Q: The target is the methyltransferase N6AMT1: MEPQDTTIRTPDFHHITAEDLDHVYEPSEDTFLLVDALEKDLQLIRATHPTVCLEVGSGSGVVVTALASALGPRCSYYATDINPRACRITFETGRINGVSINPINTDLTRGVRSMGVDVLIFNPPYVVTPSDEVARGDLEHTWAGGELGREVMDRLFPLVGELLSPKGLFYLVVVKENRPQEVEEVMARQGFSCCTVLARTTGPEKLSVLRFSRDT

The starting minibinder is: MIRIFTIIKLEPGVVETISVIENEDDPDDVEIIIGQFPTEESARRYAERQIIADIENEPGDVEYEIEVEA

Co-folded model of the target and the binder:
Amino acid sequence: MEPQDTTIRTPDFHHITAEDLDHVYEPSEDTFLLVDALEKDLQLIRATHPTVCLEVGSGSGVVVTALASALGPRCSYYATDINPRACRITFETGRINGVSINPINTDLTRGVRSMGVDVLIFNPPYVVTPSDEVARGDLEHTWAGGELGREVMDRLFPLVGELLSPKGLFYLVVVKENRPQEVEEVMARQGFSCCTVLARTTGPEKLSVLRFSRDT
Amino acid sequence: MIRIFTIIKLEPGVVETISVIENEDDPDDVEIIIGQFPTEESARRYAERQIIADIENEPGDVEYEIEVEA
């Protein structure tokens, strides 16, 4: 048996129209950093023998599709997004890249019970904004993170322990303004260890991808 | 809580779930969650996993139904 490929290709997303981009976040540097982080961790991820993967806030569907292409049909791939247009686009991104993604239109994981998620992914709205911008509209939901850029991601953190399988890995995009050390501490109180998988400075933003897992 | 999954075949390769969640203590508290799946099998598997998870977390407090519409 030959060793598996350790690279992850960026999916084709040419189906996304200019009109779609008025409502759905365009794949950008944070998207590609997250794909690169998953690629760096691909051997670690495969060693957990994952069967269920979930991306919260899938947007264009590029990240979950990239993972699905790399891990193959042994896993079920789910996505959630508060924007129903993002859900349709995510479904289509999977389809044109030859993988099956199962989008669910909801707020974070509301109404979605634990499925023993082995790989959980969240590229949250992390931009610091006034709190009243967090719920303003389709595109604002993609970047508006309120105070410290934390208001949306903080709502997911208490749910992660229930969502993840014992072997599960949680991948999170943050910027410096989010105070990643505080995020690490919040998750440590829930029994998670943290690793910075990749970090990249892109213009004024210092982006990081964090991986959380249980120590035992 | 009452949770009903309706599985609808929209067209070949496109199956929709409609999950209705009702709070027995507050009849105005109704949630509707829509999922999209490539097959009836994948939609049913998702619904069944949700039912199992709810039973494990809240035994005796949950009622379920899965309906399939052509």

A: All structures and binding changes discussed here are computed, not measured.

Q: Binder Q50 lies against target V112 and R113, hydrogen-bonding to the latter's backbone, while binder E58 salt-bridges that arginine. Does Q50->Y/E58->Y make a weaker binder?

A: Yes, a far weaker one is predicted, with no reliable pose. Losing both polar links may be responsible, but the substitutions' effects can't be separated.

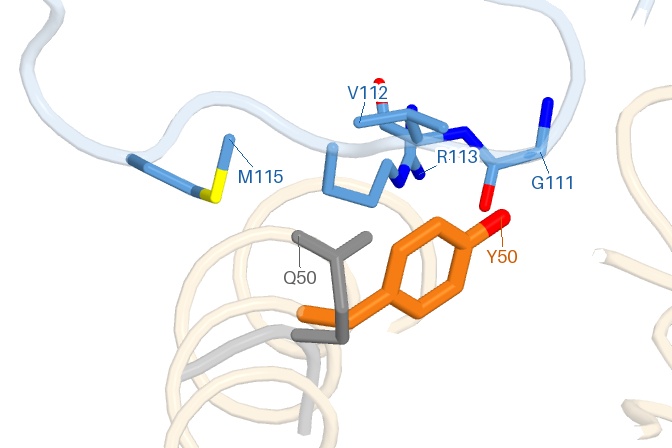
Q50->Y is overlaid on the earlier pose, with the old side chain gray, the new orange, and target G111, V112, R113 and M115 blue. Here and below, any dashes link polar atoms that lie close in one sampled model; the text counts only contacts that most of the models share.

Q: Binder D54, like E58, salt-bridges target R113. Is D54->N/E58->D beneficial?

A: No, it is predicted to be very detrimental, leaving the docking uncertain. Neutralizing one acid and shortening the other probably undermines the charge pairing.

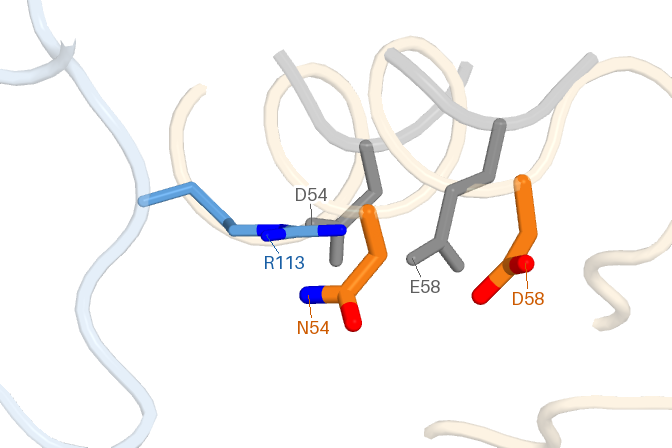
D54->N/E58->D is overlaid on the earlier pose beside target R113.

Q: G35, in the binder's third strand, grazes target P103 and I104. Is G35->R an improvement or a regression?

A: A large predicted regression, without a dependable pose. There may be no room for a long side chain where binder and target strands meet.

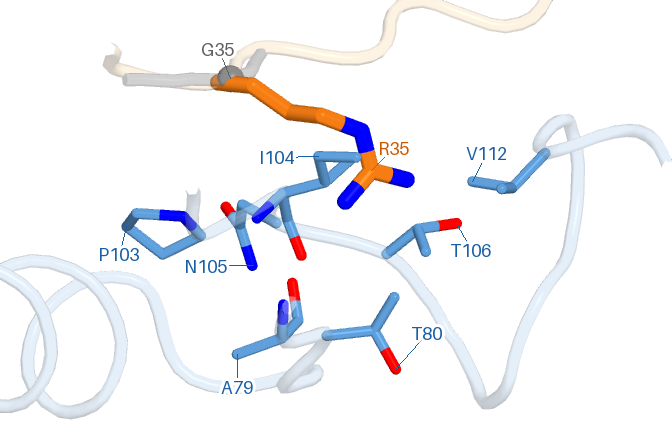
G35->R is overlaid on the earlier pose near target P103, I104 and N105.

Q: On that binder strand, E31 salt-bridges target R110. Tell me whether E31->R affects binding.

A: It seems to: predicted binding weakens sharply. No clear pose emerges, but reversing the charge likely turns attraction into repulsion.

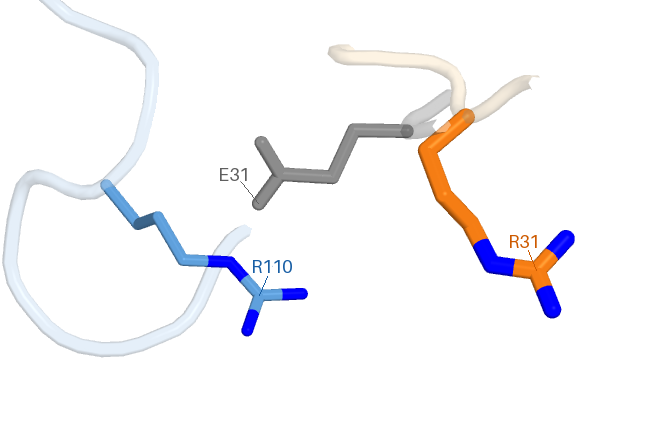
E31->R is overlaid on the earlier pose beside target R110.

Q: S42, in the binder's helix, just brushes target N102. Does S42->E reduce the hold?

A: Yes, the modelled hold is greatly reduced and the placement unreliable. So faint a contact doesn't explain this, though glutamate's size or charge might.

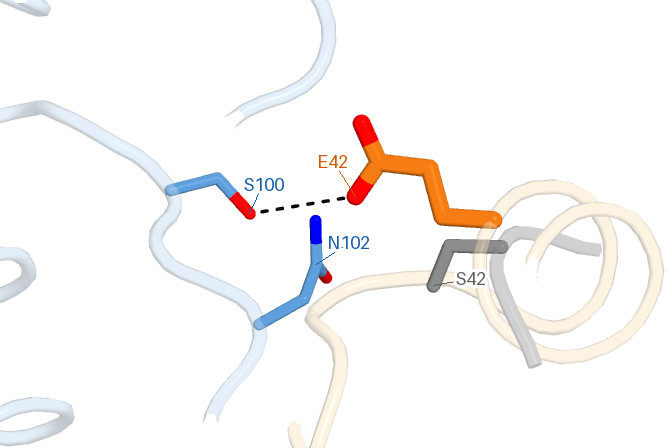
S42->E is shown with target S100 and N102.

Q: Does Q50->W alone, at the helix position contacting target V112 and R113, weaken the binder?

A: Yes, predicted binding is much weaker, with no trustworthy pose. A bulky ring probably cannot reproduce glutamine's hydrogen bond to the target backbone.

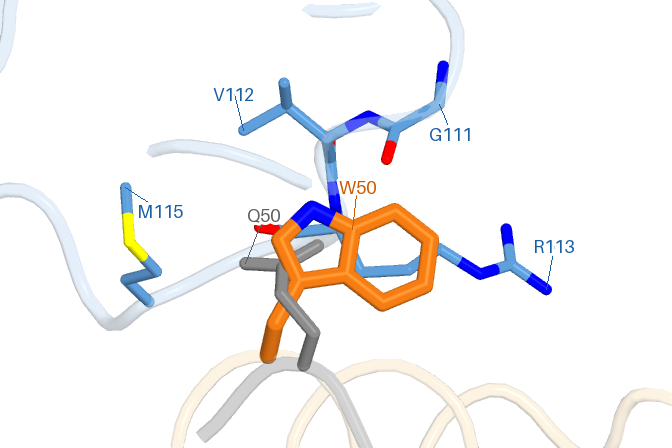
Q50->W is overlaid on the earlier pose near target V112 and R113.

Q: Y46, in the binder's helix, nestles against target Y78, I104 and M115. Can Y46->M be regarded as beneficial?

A: No, it is computed to be highly detrimental, and the pose is unresolved. This hydrophobic patch may need a broad ring that flexible methionine cannot mimic.

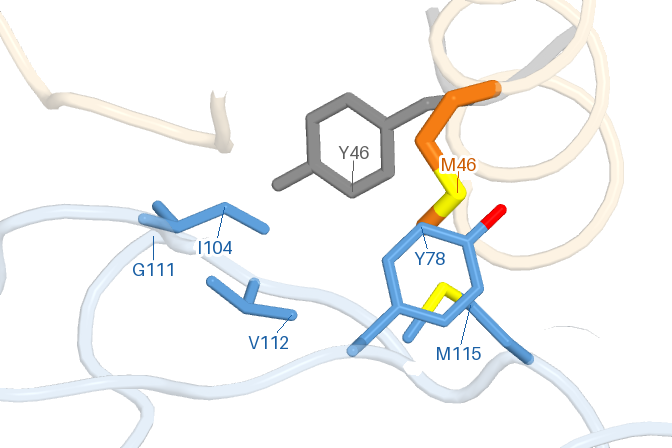
Y46->M is overlaid on the earlier pose among target Y78, I104 and M115.

Q: Binder I34 pairs backbone to backbone with target N105, and binder Q50 bonds to target R113. Is I34->Y/Q50->D an improvement over the running best?

A: It is a large predicted regression, with uncertain docking. Aspartate may be too short to replace glutamine, though the tyrosine could also be at fault.

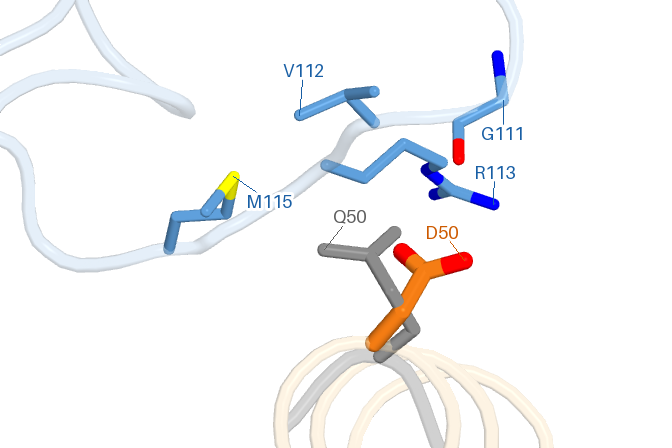
Q50->D is shown with target G111, V112, R113 and M115.

Q: I33, in the binder's third strand, rests on target G111. Does I33->F affect binding?

A: It appears to: modelled binding falls steeply, and no pose is convincing. Phenylalanine may be too large to sit against the target backbone here.

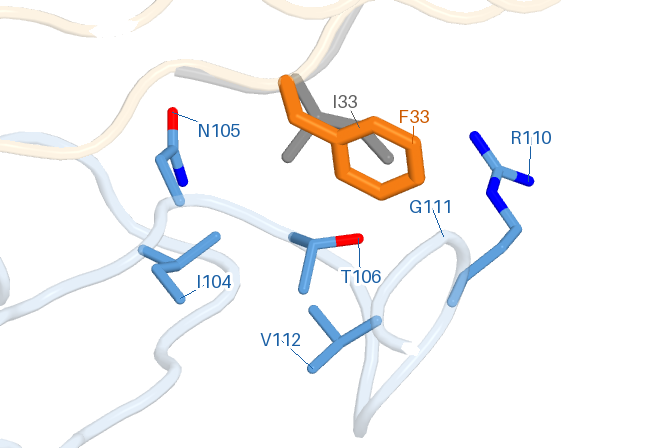
I33->F is overlaid on the earlier pose near target R110, G111 and V112.

Q: Further along, binder F37 leans on target N102. Does F37->R loosen the hold?

A: Yes, the expected hold is far looser, with no settled pose. A charge probably fits poorly beside the target's hydrophobic patch.

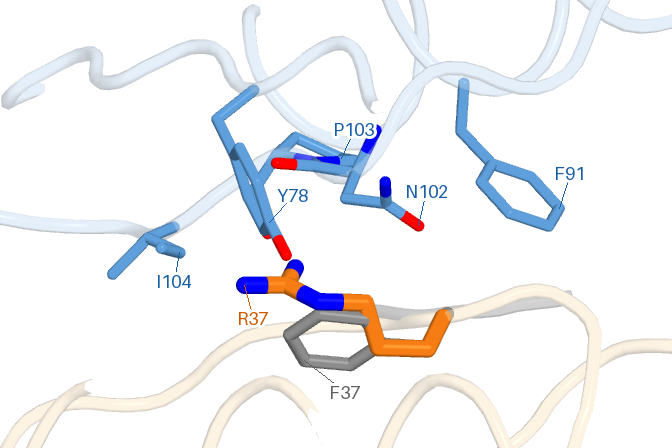
F37->R is overlaid on the earlier pose near target Y78, N102 and I104.

Q: Does F37->W, at that same contact with target N102, make a weaker binder?

A: Not weaker, just about equivalent in the prediction. Tryptophan reaches target Y78 and I104 as well as N102, suggesting that an aromatic ring suits the site but extra area adds little. The starting design remains the running best.

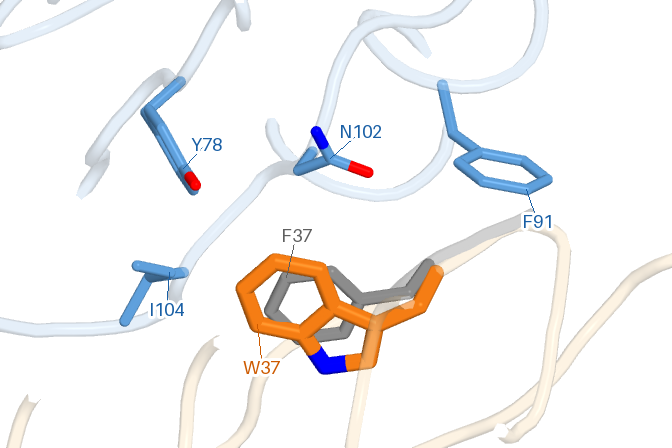
F37->W is shown with target Y78, N102 and I104.

Q: R49, in the binder's helix, lies against target M115. Is R49->H beneficial?

A: No, it is predicted to be detrimental. The binder sits differently, with histidine touching target V112 and M115 and hydrogen-bonding to the G111 backbone. Those contacts don't explain the loss; the altered pose may fit less well overall.

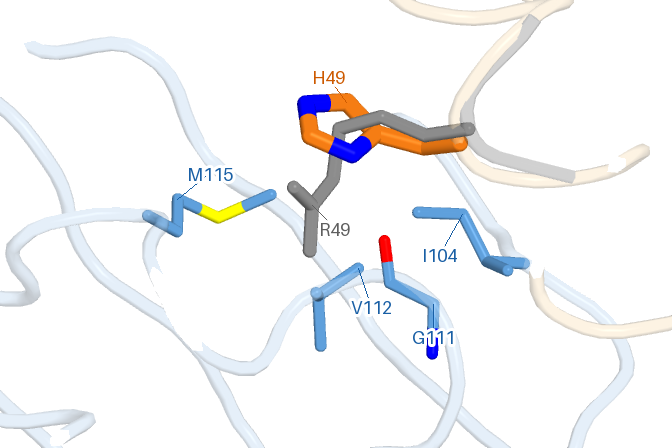
R49->H is shown near target G111, V112 and M115, with the old binder overlaid on the new pose.

Q: Q36, in the binder's third strand, contacts target F91 and P103 and pairs with the latter's backbone. Is Q36->L an improvement or a regression?

A: A predicted improvement, and this variant becomes the running best. Leucine keeps those contacts and adds packing against target R88. A nonpolar side chain likely suits the phenylalanine and proline rings better than an amide does.

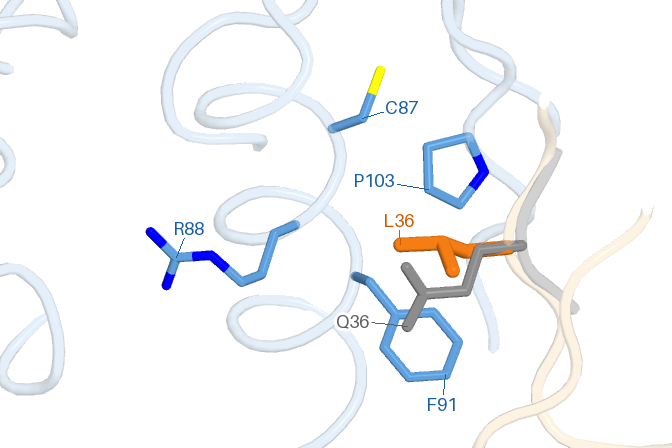
Q36->L is shown with target R88, F91 and P103.

Q: In that design, binder helix residue R45 only skims target S76. Tell me whether R45->Q affects binding.

A: It doesn't appear to in the prediction, so arginine stays. Glutamine merely grazes target S76 and Y78, suggesting a peripheral position.

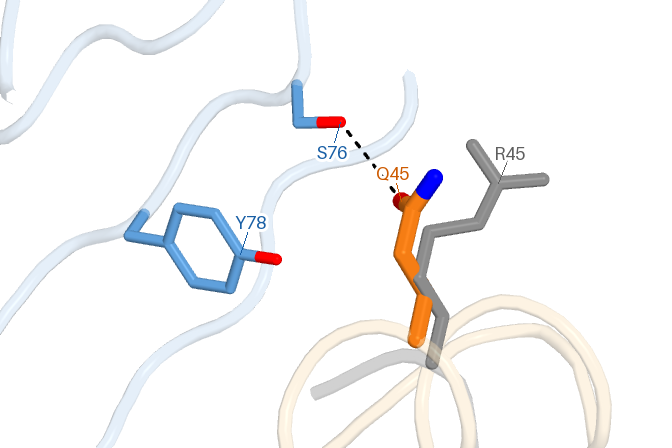
R45->Q is shown with target S76 and Y78.

Q: Binder Q50 and E58 still make their polar links to target R113. Does Q50->R/E58->Y reduce the hold?

A: Yes, the predicted hold is reduced. Binder R50 rests on target G111, while binder Y58 finds no lasting partner. New contacts form elsewhere, but binder R3 and I33 lose target G111, and binder D54 stops packing against target R113. Losing glutamine's hydrogen bond may matter, though neither substitution is isolated.

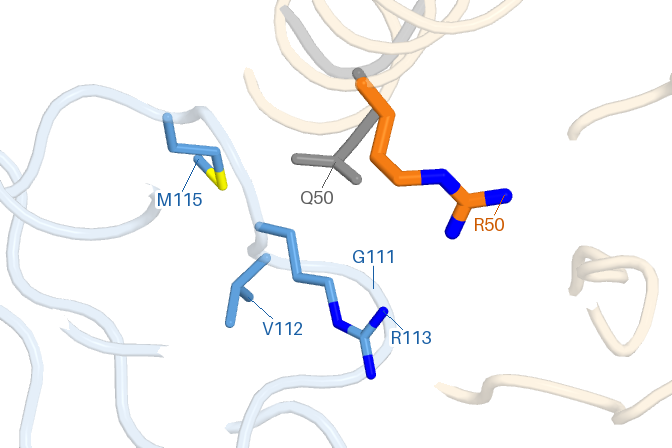
Q50->R is shown with target G111, V112 and R113.

Q: N57, in the binder's helix, has no stable target contact. Can N57->R be regarded as beneficial?

A: Yes, it is predicted to be beneficial, and it joins L36 in the running best. Arginine salt-bridges target E162 and lies against target R113 despite their like charges, so its reach may be what helps. Binder F37 gains target I104 and binder Y46 gains target G111, while binder R3, P38 and Y46 lose contacts with target G111, F91 and Y78, respectively.

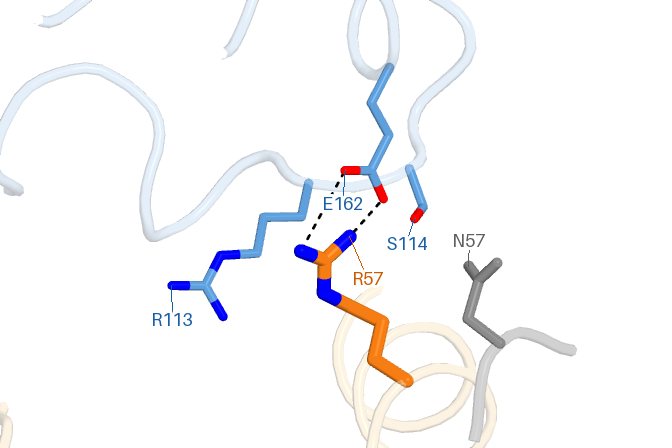
N57->R is shown with target R113, S114 and E162.

Q: Binder loop residue P38 now only brushes target F91, S100 and N102, and binder E58 has no persistent contact. Is P38->S/E58->Y an improvement or a regression?

A: A predicted improvement, and both are kept. Serine hydrogen-bonds to target S100, while tyrosine makes no stable contact. The new bond is a plausible reason, but neither substitution can be credited alone.

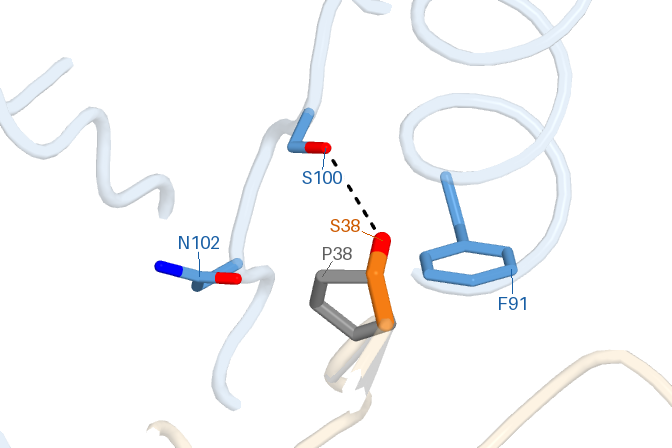
P38->S is shown with target F91, S100 and N102.

Q: Which design is best overall?

A: The one carrying Q36->L/P38->S/N57->R/E58->Y, which has a confidently modelled interface and is predicted to bind far better than the start: MIRIFTIIKLEPGVVETISVIENEDDPDDVEIIIGLFSTEESARRYAERQIIADIERYPGDVEYEIEVEA

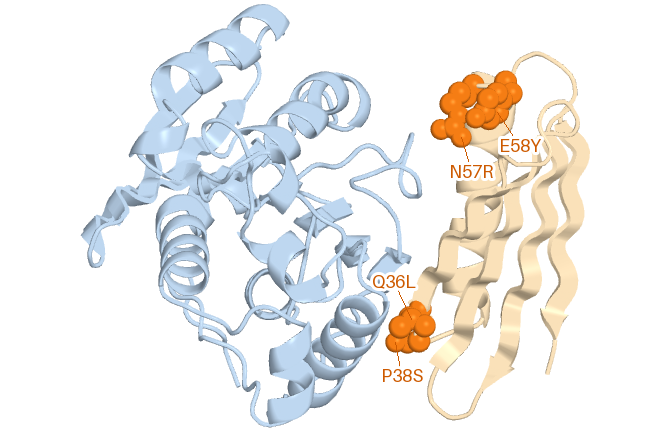
The final complex shows the target pale blue, the binder pale orange and the substituted side chains as orange spheres.

Q: What does this target want from a binder?

A: The predictions favor a binder strand whose backbone pairs, at positions 34 and 36, with target N105 and P103. Along it, they favor an acid at 31 for target R110, isoleucine at 33 against target G111, glycine at 35, leucine at 36 against target R88, F91 and P103, and an aromatic at 37 beside target N102 and I104.

On the binder's helix, they favor tyrosine at 46 over target Y78 and I104, arginine at 49 against target M115, and glutamine at 50 bonding to the target R113 backbone. Arginine at 57 is favored too, although its bridge to target E162 is absent from the final model. Serine at 38, bonding to target S100, is supported only together with tyrosine at 58.

They disfavor extra bulk at binder positions 33 and 35, arginine at 31 or 37, glutamate at 42, methionine at 46 and histidine at 49. Every variant replacing binder Q50 is also predicted to bind worse.